Substitutions in a minibinder against heat shock protein 15

The starting design is a helical minibinder of 65 residues that rests its second and third helices against the target, heat shock protein 15. All structures and binding outcomes here are computed predictions, not laboratory measurements.

Target sequence: MRIDKYLWCVRYYKTRNIATEACKKGHIRINGEAAKASKEVFPQDKIQIRKDQITYEIVVNDLPESRVGAKLVDLYRTDNTPPEAFEQAQAQQQAQEYYRKKGEGRPTKKDRRELEQFLENE

Starting design: DNLEKRFERMVRRVVRRNEGKSAKEAMRRFRRMMKRSGLKDARLARKMTRLFIRLMVEQQRRLNQ

Predicted starting complex, target first:
């Protein structure tokens, strides 16, 4: 099964074309190597997926025949993404939201300190 | 009973005992069972994983009817 189809089947991308484009952009690695969209996937392959500021790390359990329902995706892949990946993405999102609330203009030294304090308390 | 049939029975038991649980929890229980079994035959382990997945999909389809 092609990696672009597999990623679409296990619901990392809404369409196969989006998965194909992610491969072309170098966002997908199989066993540590950047994967072309046509690269074949096998059980026990380790896949890295760069998406939405998160680097997911998954292991292939088995290959589905078609797009899998959301409740069943955990049968076909195991998500081993480190919690740190989610924490880092959340911190970036919170920083962007914090500056947006401060309004227009360049953040001051005080604003950066307040942001750091806010992020450290979470 | 050969080894394969013993494992098939163990897989069916795991699926049955975890009815109504999430796919993630059922897969965790399946892996624990396989690990405790000490099975080292990679081909047979792969076959049992495929059986587990097939049975879980069938169970989920029944529960959604």

The binder's Ala23, Met27, Ile53 and Met56 gather around the target's Leu75, with Ile53 also reaching target Asp62 and Tyr76. Binder Arg31 hydrogen bonds to target Asn61 and Thr78. Around them, the binder's Lys24, Arg46 and Gln60 lie against the target's Asp74, Pro43 and Leu72, respectively. Each step makes a substitution in the reference, the best binder so far, and is judged against it. Only improvements are carried forward.

How does Q60D look for binding?

Prediction: Promising, as binding improves. In helix 3, the new aspartate meets the target's Leu72 just as the glutamine does. Its negative charge may suit the nearby target Lys71. Q60D joins the reference.

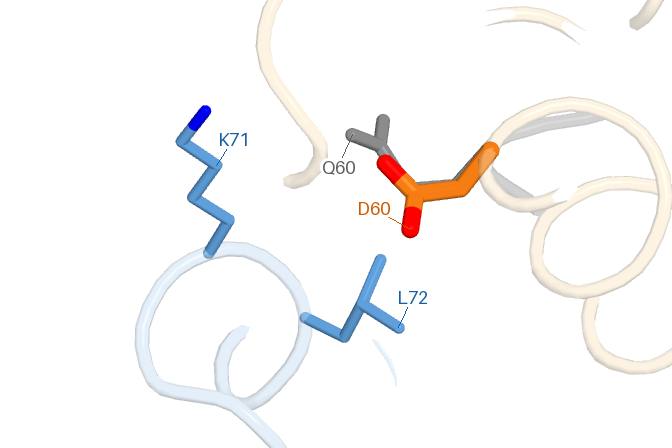
Q60D beside target Lys71 and Leu72, with the old side chain in gray, the new one in orange and target residues in blue. Dashes in these pictures mark polar contacts in a single prediction; only those that persist from model to model count as bonds in the text.

How does the A23I variant fare against the target, compared with the reference?

Prediction: It fares far worse. Ala23, in helix 2, sits against target Leu75. Isoleucine keeps that contact and adds target Asp74, while binder Asp60 gains contact with target Lys71. Despite these additions, the branched side chain is probably too bulky here.

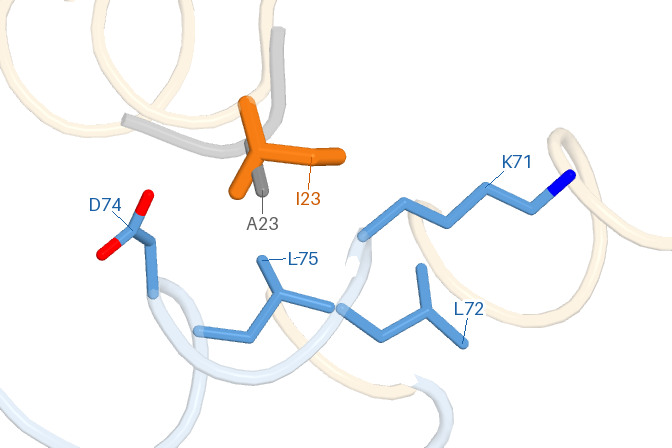
A23I with target Lys71, Leu72, Asp74 and Leu75.

How does the I53V variant bind relative to the reference?

Prediction: It binds much more weakly. Valine keeps this helix 3 position against target Leu75 and Tyr76 but no longer reaches target Asp62. Being a carbon shorter, it may fill the space less snugly.

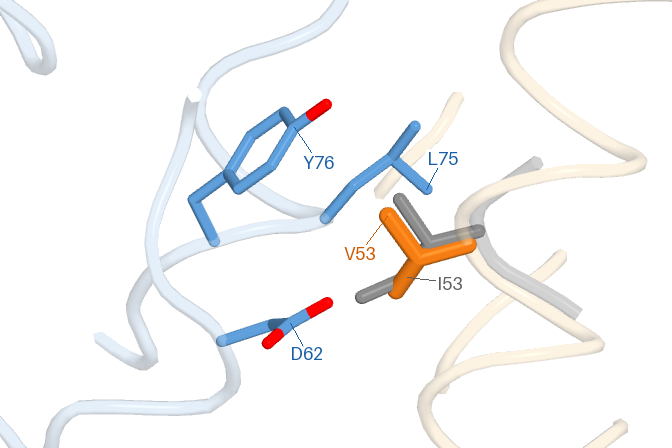
I53V with target Asp62, Leu75 and Tyr76.

If you try F7Y, what outcome for binding would you anticipate?

Prediction: An improvement. Neither phenylalanine nor tyrosine makes lasting contact with the target from this helix 1 position, so the contacts do not explain the gain. F7Y joins Q60D in the reference.

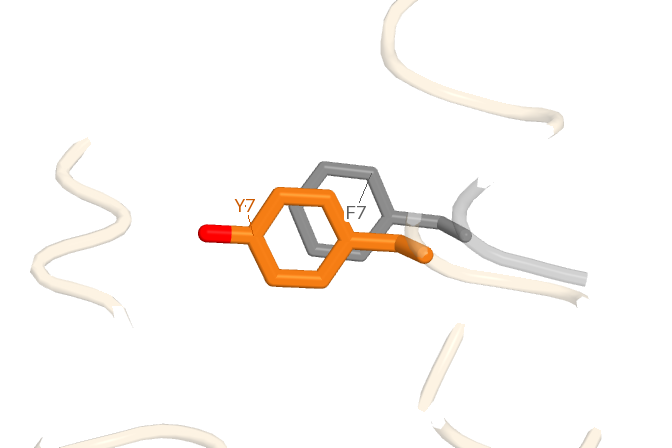
F7Y, with no target residue near enough to be drawn.

Does K24G affect how the binder binds the target?

Prediction: It doesn't appear to. Lys24, in helix 2, lies against target Asp74, which glycine only grazes. The lysine's contact seems to contribute little, despite the opposite charges. The reference keeps Lys24.

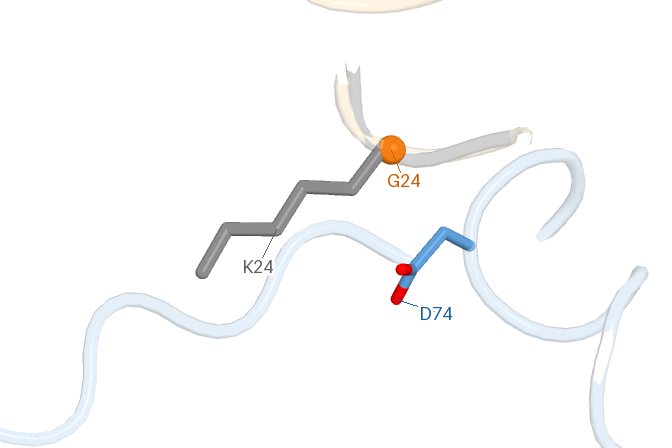
K24G with target Asp74.

Does R50K hurt binding, or help it?

Prediction: Neither, as binding is essentially unchanged. Arg50, in helix 3, rests against Asp62 in a target loop, and lysine forms a salt bridge with the same residue. Either positive side chain seems to serve, and Arg50 stays.

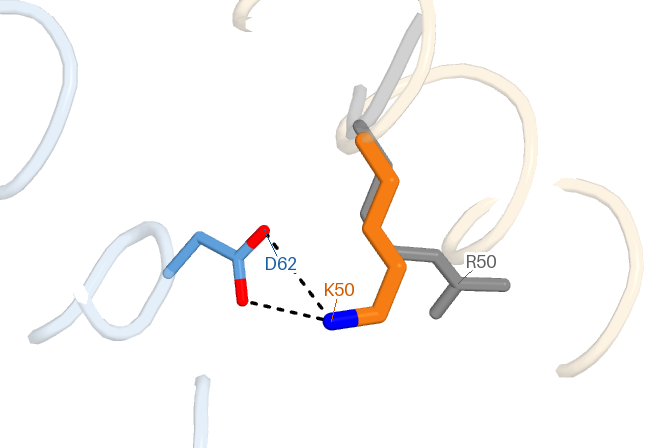
R50K with target Asp62.

How does I53M look for binding?

Prediction: Very poor, as binding deteriorates sharply. Isoleucine fits against target Asp62, Leu75 and Tyr76, whereas the methionine variant cannot be placed reliably. Taken with the valine result, this suggests that isoleucine's shape matters as well as its hydrophobicity.

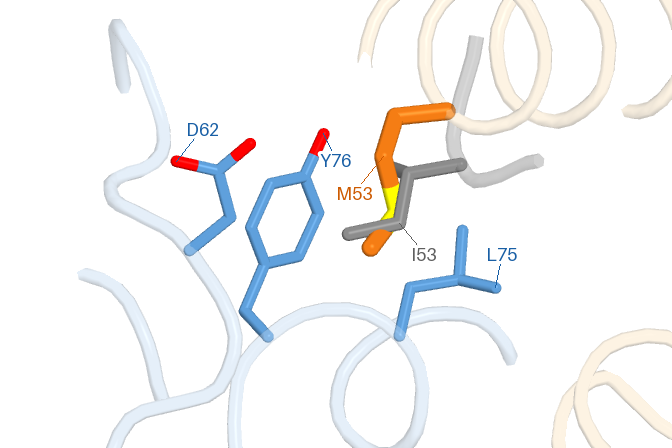
I53M with target Asp62, Leu75 and Tyr76.

How does the M56I variant fare compared with the reference?

Prediction: It fares worse. Both side chains meet target Leu75 from helix 3, so the contacts alone give no reason. Flexible methionine may settle around the leucine more easily than branched isoleucine.

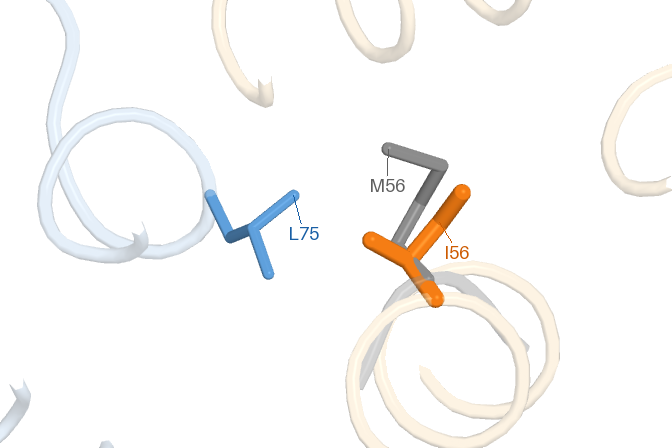
M56I with target Leu75.

How would you describe the binding of the T49Q variant?

Prediction: It binds about as well as the reference. Thr49, in helix 3, only brushes target Asn61, while the longer glutamine hydrogen bonds to that residue's backbone. The bond may merely replace one with water. Thr49 stays.

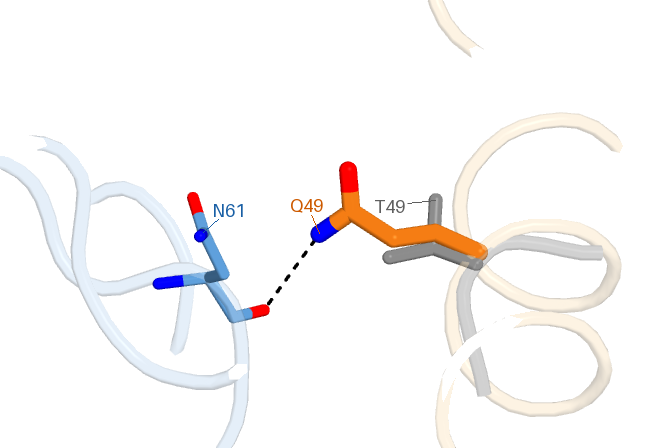
T49Q with target Asn61.

What would you anticipate for binding with F52P?

Prediction: A steep decline. Phe52 makes only glancing contact with target Leu75, yet with proline no dependable arrangement of the complex emerges. Proline lacks the backbone hydrogen needed for helical bonding and probably disrupts helix 3, right beside the binder's Ile53.

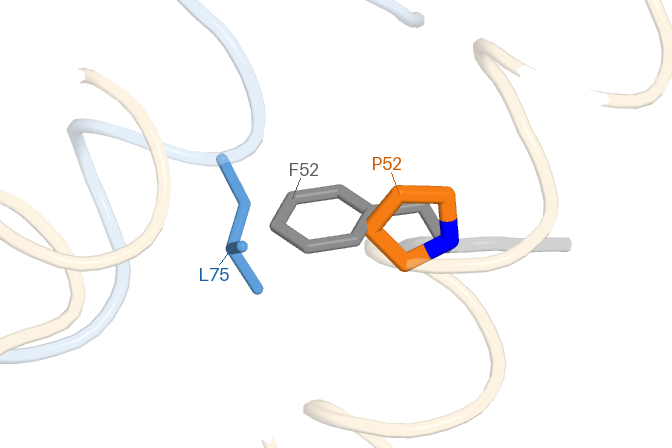
F52P with target Leu75.

Does T49H have any effect on binding?

Prediction: It seems to, as binding weakens greatly. Histidine presses against target Asn61, which threonine hardly reaches, and binder Arg31 loses its packing against target Thr78. Since flexible glutamine is tolerated here, the rigid ring may be crowding the arginine.

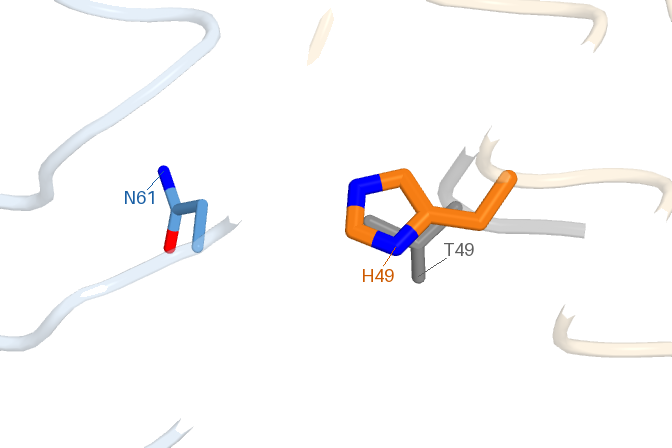
T49H with target Asn61.

Does A23H help or hurt binding?

Prediction: It hurts binding. Histidine retains alanine's contact with target Leu75 and adds a hydrogen bond to the backbone of target Lys71, while binder Met27 reaches target Asn61. These gains may only partly offset the cost of a larger side chain.

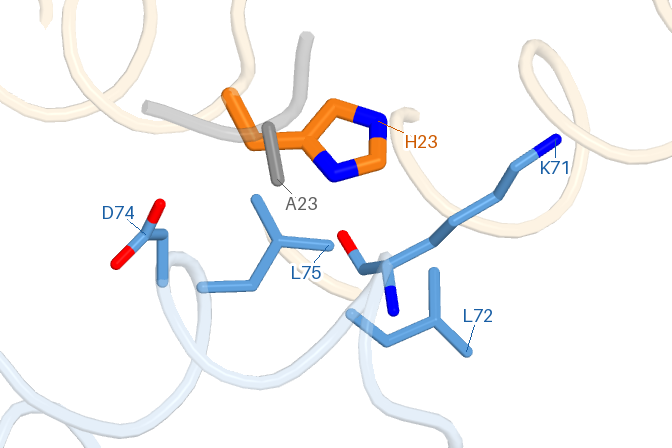
A23H with target Lys71, Leu72, Asp74 and Leu75.

How does the A23W variant bind compared with the reference?

Prediction: It binds far more weakly. Its position on the target is too uncertain for contacts to be read. The largest side chain plausibly cannot fit where alanine nestles against target Leu75.

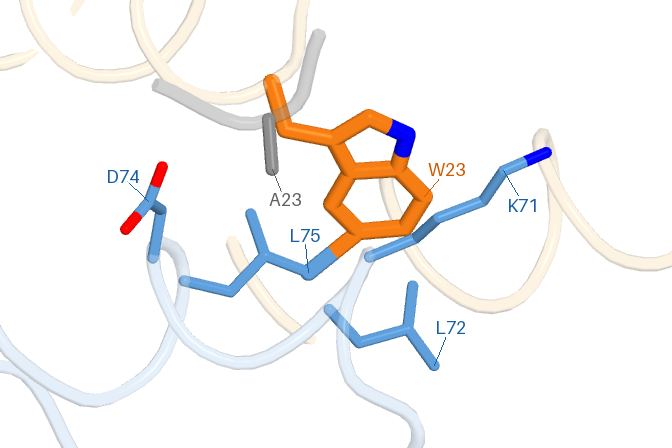
A23W with target Lys71, Leu72, Asp74 and Leu75.

If you try A23Y, what would you expect for binding?

Prediction: A large decline. Tyrosine extends alanine's contact with target Leu75 to target Lys71 and Leu72, but binder Asn64 loses its hydrogen bond to that lysine. Bulk again seems to disturb the fit.

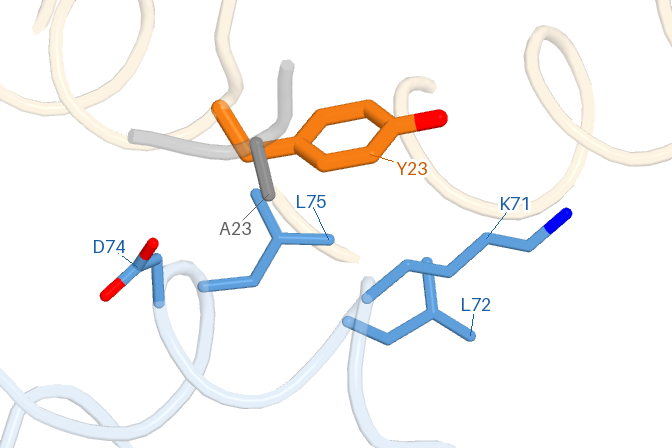
A23Y with target Lys71, Leu72, Asp74 and Leu75.

Does M27Q change how well the binder binds?

Prediction: Apparently not. In helix 2, methionine's nonpolar contact with target Leu75 gives way to a hydrogen bond to that residue's backbone. Binder Phe52 settles against the same leucine, while binder Arg31 loses its hydrogen bond to target Asn61. Gains and losses may cancel, and Met27 stays.

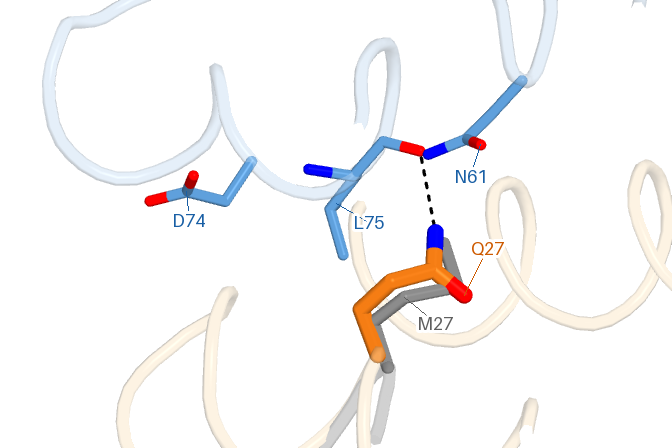
M27Q with target Asn61, Asp74 and Leu75.

Does F52L hurt binding, or help it?

Prediction: Neither, as binding stays much the same. Leucine gives up phenylalanine's faint contact with target Leu75, and binder Met27 gains contact with target Asn61. Leucine suits helices, which supports the idea that proline's cost lies in the backbone. The reference keeps Phe52.

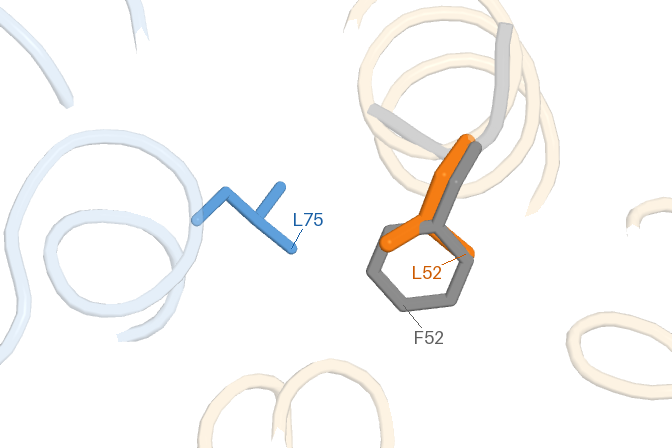
F52L with target Leu75.

How does R46Q look for binding?

Prediction: Promising, with better binding. In the reference, Arg46 in helix 3 only skims target Pro43. Glutamine sits against that proline and hydrogen bonds to the backbone of target Asn61, although binder Ile53 loses contact with target Asp62. The shorter, neutral side chain probably fits these target loops better. R46Q is carried forward.

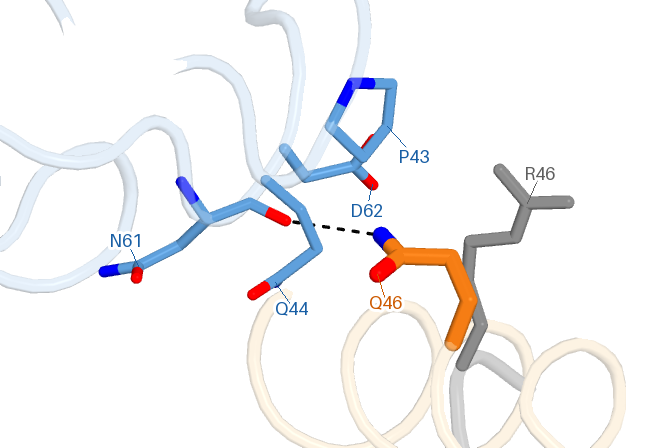
R46Q with target Pro43, Gln44, Asn61 and Asp62.

The best design overall combines F7Y, R46Q and Q60D. It is predicted to bind far better than the start, and its interface is modelled with confidence.

Final design: DNLEKRYERMVRRVVRRNEGKSAKEAMRRFRRMMKRSGLKDARLAQKMTRLFIRLMVEQDRRLNQ

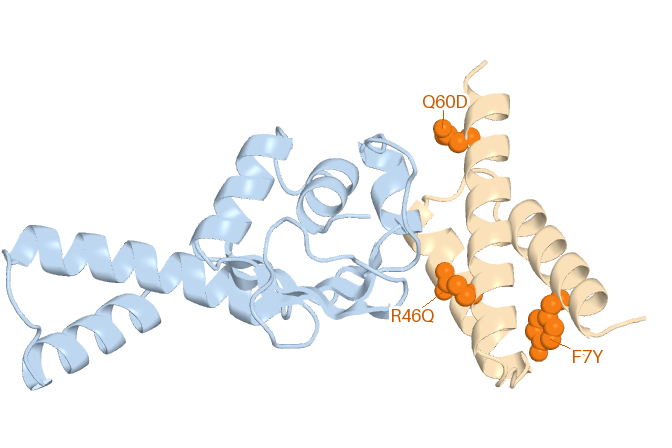
The whole final complex, with the target in pale blue, the binder in pale orange and the side chains that differ from the start as orange spheres.

What does this target want from a binder?

The predictions favor a close, mostly nonpolar fit around the target's Leu75. On the binder, that means a small alanine at position 23, isoleucine at 53, which also meets target Tyr76, and methionine in preference to isoleucine at 56. Position 27 is more forgiving and accepts methionine or glutamine.

Around that center, they favor polar side chains matched to the target's charges and backbone. In the final model, binder Asp60 forms a salt bridge with target Lys71, and binder Asn64 hydrogen bonds to the same lysine. Binder Arg31 bonds to target Asn61 and Thr78, and binder Gln46 to the backbone of that asparagine. A positive side chain at binder position 50, arginine or lysine, pairs with target Asp62. Away from the interface, tyrosine is favored at binder position 7, for reasons that remain unclear.

The binder tolerates glycine at 24, glutamine at 49 and leucine at 52. The predictions argue against bulk at 23, valine or methionine at 53, histidine at 49 and proline within helix 3. They also caution against judging a substitution by its added contacts, since several variants touch more of the target yet are predicted to bind it less well.